# Reading a nanobody interface on a fungal acyltransferase

The target is an acyl-CoA N-acyltransferase from the Omphalotaceae, or possibly one domain of it. The binder is a nanobody of 124 residues.

Target sequence: MFETDRLRLRAVREADFENLMVLFNHDRVEKMLTSGFVVPLGVKAEKELREMCSSRLLYVIIETKDNHEFVGFISLWDAQMKNRDARLGMALLPSFWGRGYATEVLRFIIDYAFRQLALHRVSLHVFGNNTAAIKVYNKVGFVQEGVQRKANWIDGKWQDVIWMAVLDEDWEASKQEGPNPKTVS

Starting nanobody: QVQLQESGGGLVQAGGSLRLSCAASGRTDLILTMGWFRQAPGKEREFVAAIRWIIGGTYDADSVKGRFAISRDNAKNTVYLQMNSLKPEDTAVYYCAASIVLGDVSDPAKYNYWGQGTQVTVSS

Predicted complex (target, then binder):
Amino acid sequence: MFETDRLRLRAVREADFENLMVLFNHDRVEKMLTSGFVVPLGVKAEKELREMCSSRLLYVIIETKDNHEFVGFISLWDAQMKNRDARLGMALLPSFWGRGYATEVLRFIIDYAFRQLALHRVSLHVFGNNTAAIKVYNKVGFVQEGVQRKANWIDGKWQDVIWMAVLDEDWEASKQEGPNPKTVS
Amino acid sequence: QVQLQESGGGLVQAGGSLRLSCAASGRTDLILTMGWFRQAPGKEREFVAAIRWIIGGTYDADSVKGRFAISRDNAKNTVYLQMNSLKPEDTAVYYCAASIVLGDVSDPAKYNYWGQGTQVTVSS
């Protein structure tokens, strides 16, 4: 049920916490995820991660289907149930970047969020220097809603924090088109 | 692409010590795990030790526990295998390996890049 063409989305298991700690401590990943200080993440961070995995609306591990390799995670969090709004967060190990996996997972999760969770909106933020992620989010239907100018300090430079969202009505419209032009993002 | 170069092998008397080194070059930013494997003549390649590159966790095969220690110097992109209390059965070609994926550290199929090996011979 929770599968795409190449990937499986599954519940977090105890053994995954070491893998998640590797992911979040990866220099190329941490810098693109945190608004806080880039620091080595240890026992306290692992404990917080365990609590976050159990408390969020969705927290799943992304694996390859063919050989069950750990790819990363995707999460829906900060859910505001009155407004049916949730934030999306994801990260993949760098060895899996550039294969279309993020696009593939995002399309599944967006459909799942509207179809099964009855959300009205899914939102996220992304740092301005993360141009690859911005392109993926645009491709899957996220629309920019705002910019916090120069709001995150990373590697000696101020980065914009860009806010994006996709709405249930956008998802409904995409279903009405059917198997039409595949070049429409 | 990662390249691995082992060094430090040689001949040593039983009870002695050796320190193996493995220097990594190329796309070292992708490395998640470094490991040592060994292969004696006529035997299958066997797991010796591994270290998670970023978080520093270490893993040892039971046959070397308490005698061998893996360590790293991330600034030099190098892992070390300190081998103490060597026995004739430790005689083998020792291979350094690197993984850019996560999985069972003892499974050689999870390692994407391999060195050419360095011979360790322990005389009785």
């Amino acid at each position: 049920m929770f599968e795409t063409d190449r990937l499986r989305l599954r519940a977090v298991r105890e053994a995954d916490f070491e893998n998640l700690m590797v992911l979040f401590n990866h220099d190329r990943v941490e810098k693109m995820l945190t608004s806080g200080f880039v620091v080595p993440l240890g026992v306290k961070a692992e404990k917080e991660l365990r609590e976050m995995c159990s408390s969020r609306l969705l927290y799943v591990i992304i694996e390859t289907k063919d050989n069950h390799e750990f790819v990363g995670f995707i999460s829906l969090w900060d859910a505001q149930m009155k407004n049916r709004d949730a934030r999306l967060g994801m990260a993949l190990l760098p060895s899996f970047w550039g294969r279309g996996y993020a696009t593939e997972v995002l399309r599944f999760i967006i459909d799942y969020a509207f179809r099964q969770l009855a959300l009205h909106r899914v939102s996220l933020h992304v740092f301005g220097n993360n141009t690859a992620a911005i392109k993926v989010y645009n491709k899957v239907g996220f629309v920019q809603e705002g910019v916090q100018r120069k709001a995150n300090w990373i590697d000696g430079k101020w980065q914009d924090v860009i806010w994006m969202a996709v709405l249930d009505e956008d998802w409904e419209a995409s279903k009405q088109e059917g198997p039409n032009p595949k070049t429409v993002s | 692409q990662v390249q691995l170069q082992e060094s430090g092998g040689g001949l040593v008397q039983a009870g002695g010590s050796l320190r193996l080194s493995c220097a990594a070059s190329g796309r070292t930013d992708l490395i998640l795990t470094m490991g040592w494997f060994r292969q004696a003549p006529g035997k299958e390649r066997e797991f010796v030790a591994a270290i998670r590159w970023i978080i520093g966790g270490t893993y040892d095969a039971d046959s070397v526990k308490g005698r061998f220690a893996i360590s790293r110097d991330n600034a030099k992109n190098t892992v070390y295998l300190q081998m103490n209390s060597l026995k004739p059965e430790d005689t083998a070609v020792y291979y350094c390996a690197a993984s850019i994926v996560l999985g069972d550290v003892s499974d050689p199929a999870k390692y994407n890049y391999w060195g050419q090996g360095t011979q360790v011979t322990v005389s009785s």

Every structure and binding outcome described here is a computational estimate, and none has been measured. Residues are numbered sequentially along each chain, not by an antibody numbering scheme.

The starting design meets a largely helical patch of the target with all three of its binding loops. In CDR1, D29 forms a salt bridge with target R28 and a backbone hydrogen bond to target H26, while R27 sits near the like charge of target R28. Binder L30 and L32 rest on target P94 and L93, respectively.

In CDR2, R52 and Y59 both engage target E18, and I54 and I55 lie along the target's E18 to H26 stretch. In CDR3, I100 meets target S95, V101 touches target E69 and F96, and L102 sits among target N19, V22, F70 and L93.

Each round edits the parent sequence, meaning the best design so far. All edits are to the binder.

## The nonpolar side chains of CDR1 and CDR3

Round 1. What happens when L30T/I100Y/V101N changes CDR1 and CDR3 together?

Result: The combination is predicted to be strongly damaging, and the parent sequence stays. L30 lies against target P94, I100 against target S95 with a backbone hydrogen bond, and V101 against target E69 and F96. The variant cannot be placed reliably, so its contacts are unknown. Two aliphatic side chains become polar and another becomes bulkier, but no single edit can be blamed.

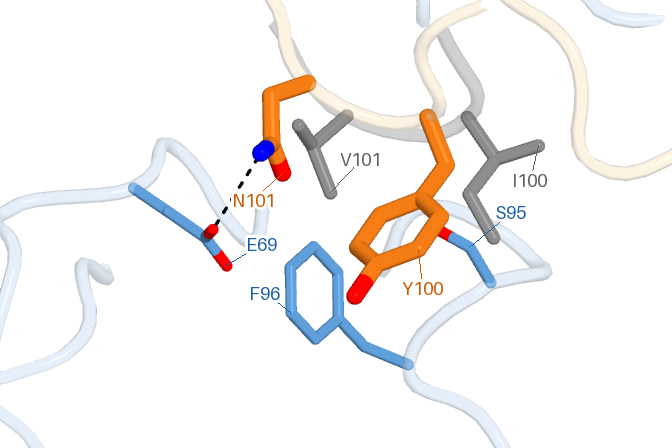
The V101N and I100Y edits beside target E69, S95 and F96, with old side chains in gray, new ones in orange and target residues in blue. Here and below, any dashes link polar atoms that lie close in one sampled model; the text goes by what most predictions agree on, which may be fewer bonds.

Round 2. How does L32Q in CDR1 fare?

Result: It is predicted to impair binding severely and is dropped. L32 makes a leucine-to-leucine contact with target L93, whereas the glutamine variant finds no dependable pose. An amide is probably a poor partner for that hydrocarbon surface, since burying it costs hydrogen bonds to water.

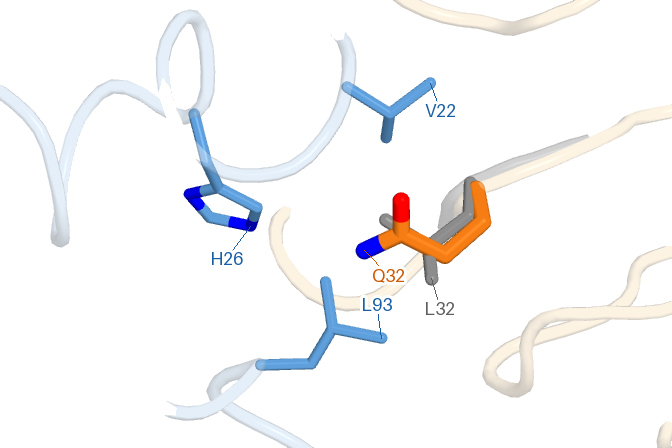
L32Q overlaid on the parent's pose, with target V22, H26 and L93.

Round 3. What does the same substitution do in CDR3, as L102Q?

Result: This edit is predicted to be highly deleterious, so leucine stays. L102 nestles among target N19, V22, F70 and L93, a mostly nonpolar cluster. With glutamine, the model cannot settle on a binding position. The likely cost is lost hydrophobic packing, which the nearby polar N19 does not appear to offset.

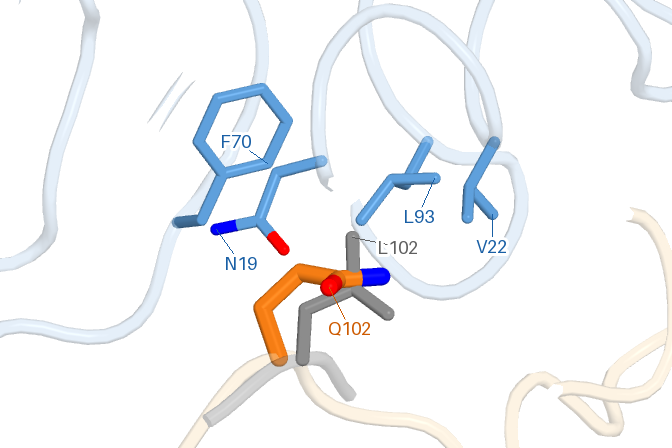
L102Q overlaid on the parent's pose, with target N19, V22, F70 and L93.

## Around target N25 to R28

Round 4. What is the effect of I54Y in CDR2?

Result: I54Y is predicted to be advantageous and joins the parent sequence. Isoleucine touches target N25 and H26, and tyrosine keeps those contacts while extending to target D27. Binder I55 also gains a contact with target M21. A broad ring with a hydroxyl plausibly suits this polar surface, covering more of it while remaining able to hydrogen bond.

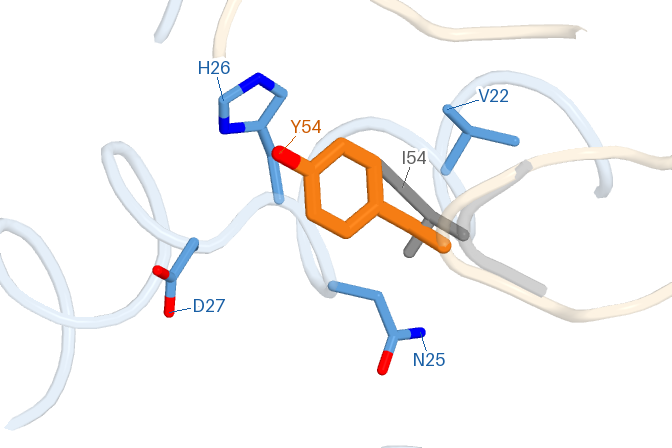
I54Y beside target V22, N25, H26 and D27.

Round 5. Does D29Q in CDR1 change the prediction?

Result: The edit is predicted to be neutral and is not carried forward. Glutamine gives up the salt bridge to target R28 but still leans against that residue and keeps the backbone hydrogen bond to target H26. The close approach between binder R27 and target R28 also disappears. Either the salt bridge contributes little, or relief of that repulsion balances its loss.

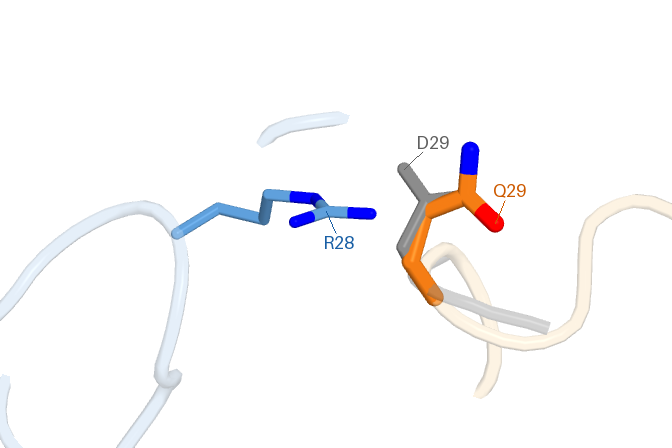
D29Q beside target R28.

## Across the three loops

Round 6. How does L32M/Y54W/L102R, with one edit in each loop, compare with the parent sequence?

Result: The set is predicted to be very damaging and is discarded. In the parent, L32 meets target L93, Y54 covers target N25 to D27, and L102 occupies the nonpolar cluster. No trustworthy pose emerges for the variant. Arginine's charge in that cluster is a reasonable suspect, but the methionine and tryptophan cannot be judged separately.

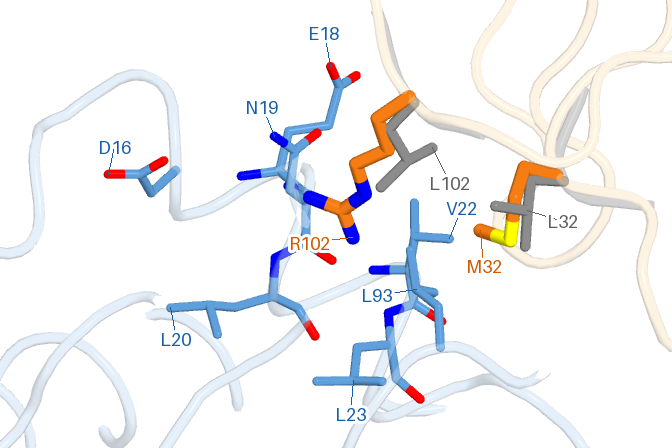
L102R and L32M overlaid on the parent's pose, with target residues including N19, V22, L23 and L93.

Round 7. What follows from L30D in CDR1?

Result: A large loss of binding is predicted, and L30 is retained. Leucine rests on the ring of target P94, while the aspartate variant has no well-defined placement. A short, charged side chain probably cannot replace this nonpolar contact, even with the positive target R28 in the neighborhood.

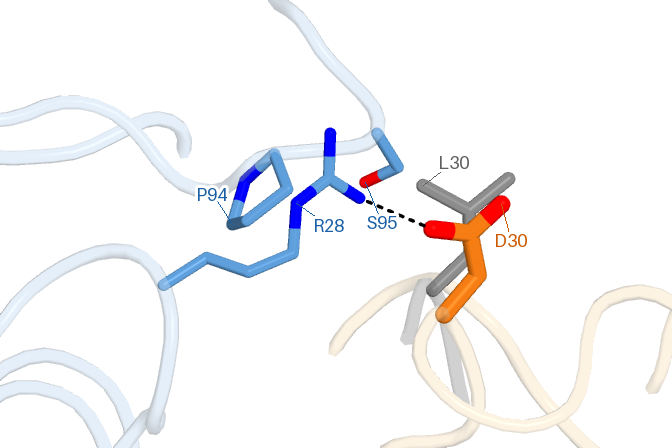
L30D beside target R28, P94 and S95.

Round 8. How does CDR3 respond to L102K?

Result: Lysine is predicted to be strongly deleterious, leaving the parent sequence unchanged. Leucine's fit against target N19, V22, F70 and L93 gives way to an uncertain pose. Lysine has a hydrocarbon stem, but it lacks leucine's branch and ends in a charge that is probably costly to bury here.

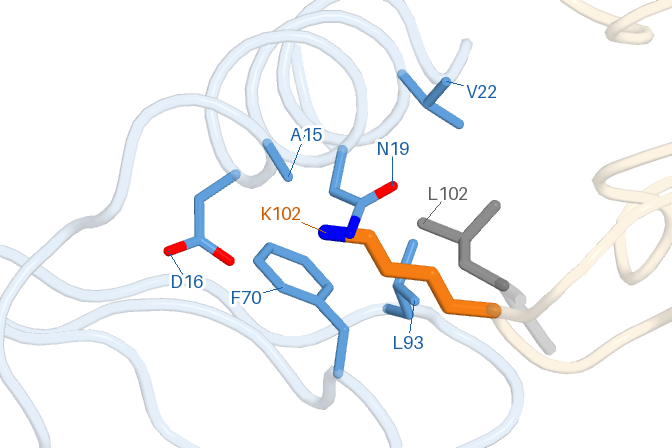
L102K overlaid on the parent's pose, with target A15, D16, N19, V22, F70 and L93.

Round 9. What does R27E/D29F/L102D, spanning CDR1 and CDR3, do?

Result: Together these edits are predicted to impair binding greatly, and none is kept. The variant yields no reliable complex. In principle, R27E could turn repulsion from target R28 into attraction, while D29F removes the salt bridge to it. L102D brings a charge to the nonpolar cluster and could mask any benefit, though the effects are not separable.

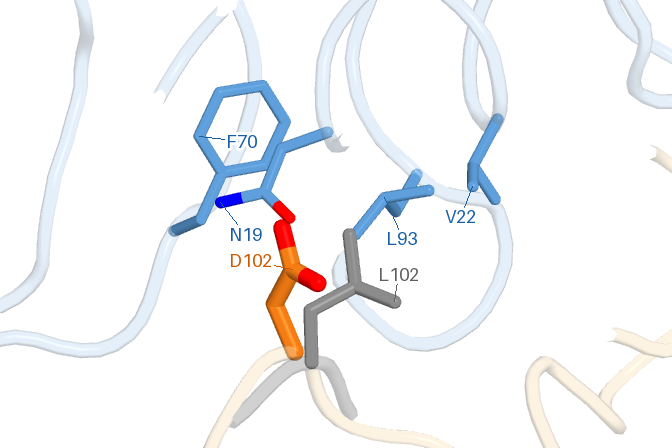
L102D overlaid on the parent's pose, with target N19, V22, F70 and L93.

Round 10. What about L102F, an aromatic edit in CDR3?

Result: Phenylalanine is predicted to be severely damaging, so leucine remains. Although the ring is nonpolar, the model finds no convincing pose to replace leucine's contacts with target V22, F70 and their neighbors. Taken with glutamine and lysine, this suggests that the site selects for size and shape as well as hydrophobicity.

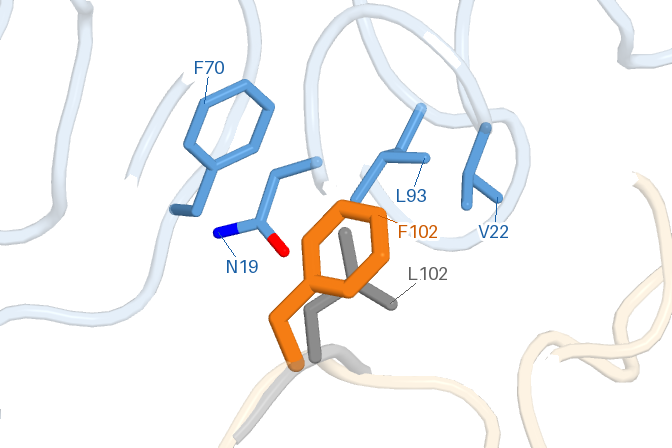
L102F beside target N19, V22, F70 and L93.

## The CDR1 and CDR2 side of the interface

Round 11. How does Y54E in CDR2 turn out?

Result: It is predicted to be highly deleterious, and tyrosine stays. Glutamate only grazes target N25, H26 and D27, which the ring covers. Binder I55 also loses its contacts with target E18, M21 and V22. Reduced surface and a negative charge near target D27 may together loosen this part of the loop.

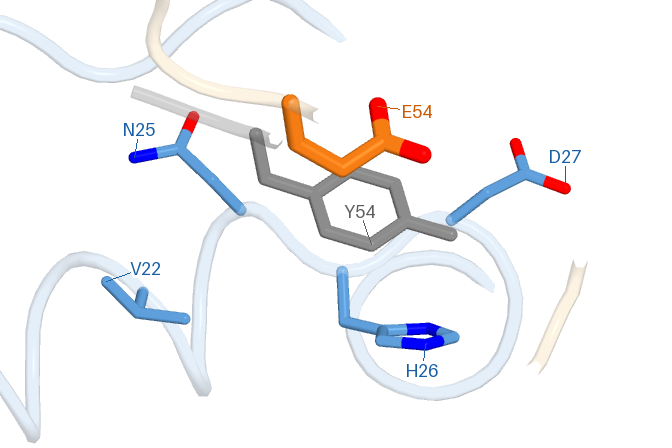
Y54E beside target V22, N25, H26 and D27.

Round 12. What is the outcome of D29Y in CDR1?

Result: D29Y is predicted to improve binding and enters the parent sequence, alongside I54Y. Tyrosine keeps the backbone hydrogen bond to target H26, lies against target R28 and newly reaches target P94. The salt bridge is lost, as is the close approach of binder R27 to target R28. Glutamine makes those same two changes with no net effect, so the ring's added packing is the likelier source of the gain.

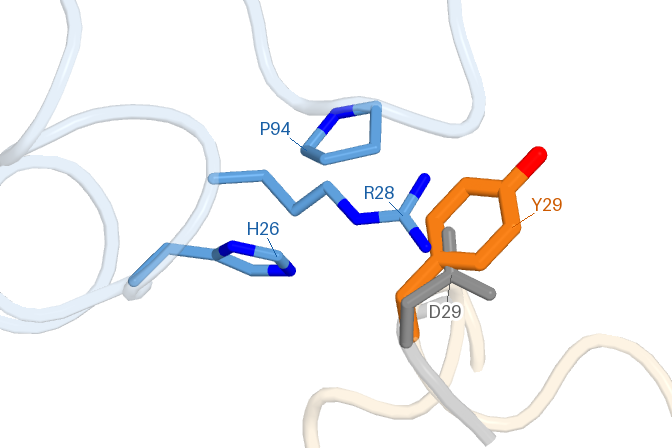
D29Y beside target H26, R28 and P94.

Round 13. What comes of Y29T/Y54H/L102Q, which touches all three loops?

Result: The trio is predicted to be strongly damaging and is set aside, with no reliable pose to inspect. It replaces the ring against target R28 and P94, along with Y54, which in the current parent touches target N25 and hydrogen bonds to target H26. L102Q alone is enough for a similar predicted loss in round 3, so little can be inferred about the threonine or histidine.

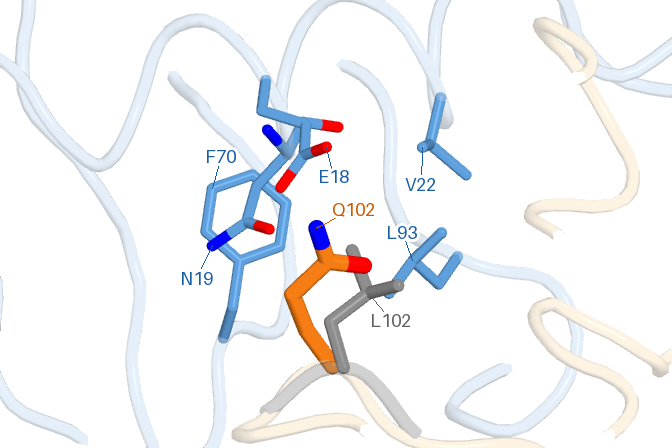
L102Q overlaid on the parent's pose, with target E18, N19, V22, F70 and L93.

Round 14. How does the isomer swap L30I in CDR1 fare?

Result: It is predicted to impair binding sharply and is not adopted. Leucine now touches target P94 and S95, and so does isoleucine, so the contacts do not explain the result. Branching closer to the backbone might disturb the loop, but that is conjecture.

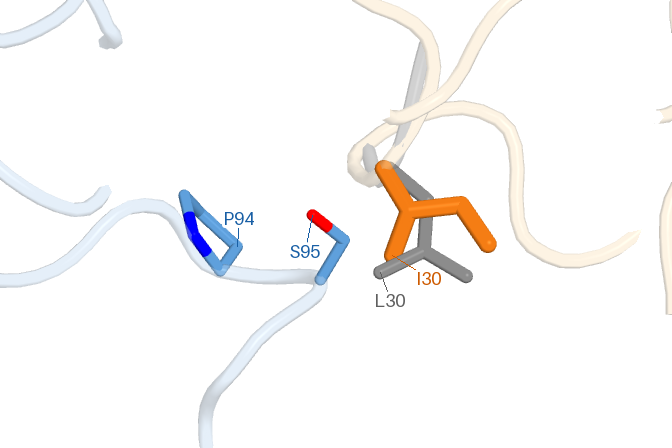
L30I beside target P94 and S95.

## Near target E18 and E69

Round 15. What is the effect of R52K/G57R/V101T, in CDR2 and CDR3?

Result: The combination is predicted to be beneficial, and all three edits join the parent sequence. K52 preserves arginine's salt bridge to target E18 and also packs against it. Glycine 57 has no stable contact, whereas R57 both touches E18 and forms another salt bridge with it. T101, similar in shape to valine, keeps the contacts with target E69 and F96. Added positive charge around E18 is a plausible explanation, but no variant isolates any of these edits.

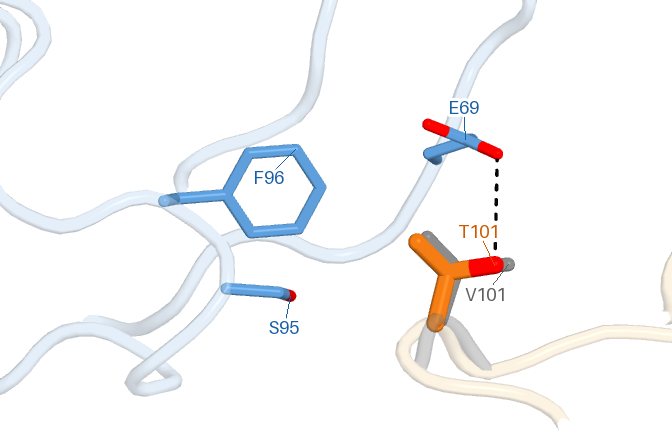
V101T beside target E69, S95 and F96.

Round 16. What does Y59H in CDR2 do?

Result: Histidine is predicted to be tolerated, with no clear gain, so the parent sequence keeps tyrosine. Y59 hydrogen bonds to target E18, while the shorter H59 has no persistent contact with the target. That bond appears dispensable here, perhaps because K52 and R57 already engage the same glutamate.

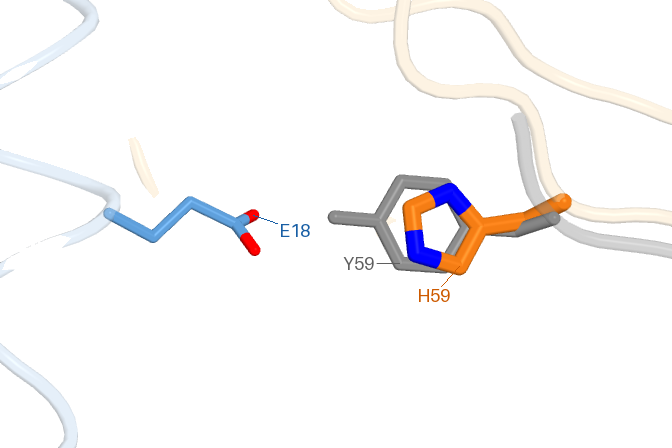
Y59H beside target E18.

## What this target wants from a binder

The best design is the one from round 15, carrying D29Y/R52K/I54Y/G57R/V101T. It is predicted to bind far better than the starting design, and its interface is modelled with confidence.

Final nanobody: QVQLQESGGGLVQAGGSLRLSCAASGRTYLILTMGWFRQAPGKEREFVAAIKWYIGRTYDADSVKGRFAISRDNAKNTVYLQMNSLKPEDTAVYYCAASITLGDVSDPAKYNYWGQGTQVTVSS

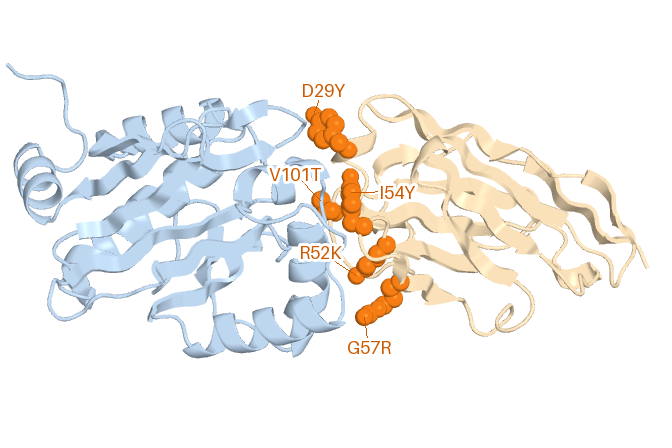
The whole final complex, with the target in pale blue, the binder in pale orange and side chains that differ from the start as orange spheres.

The predictions favor keeping three binder leucines: L102 among target N19, V22, F70 and L93, L32 against target L93, and L30 against target P94 and S95. Around them, they favor tyrosine at binder position 29, spanning target R28 and P94, and at position 54, covering target N25 and H26. Binder I55 and I100 supply further packing, though neither is tested alone.

Near target E18, the favored design offers positive side chains at binder positions 52 and 57, together with threonine at 101 beside target E69 and F96. These three are supported only as a group. The salt bridge from position 29 and the hydrogen bond from position 59 both appear expendable.

The predictions argue against glutamate at binder position 54 and against polar or charged replacements for the leucines. They also caution against assuming that any nonpolar side chain will do, since both L102F and L30I carry large predicted penalties.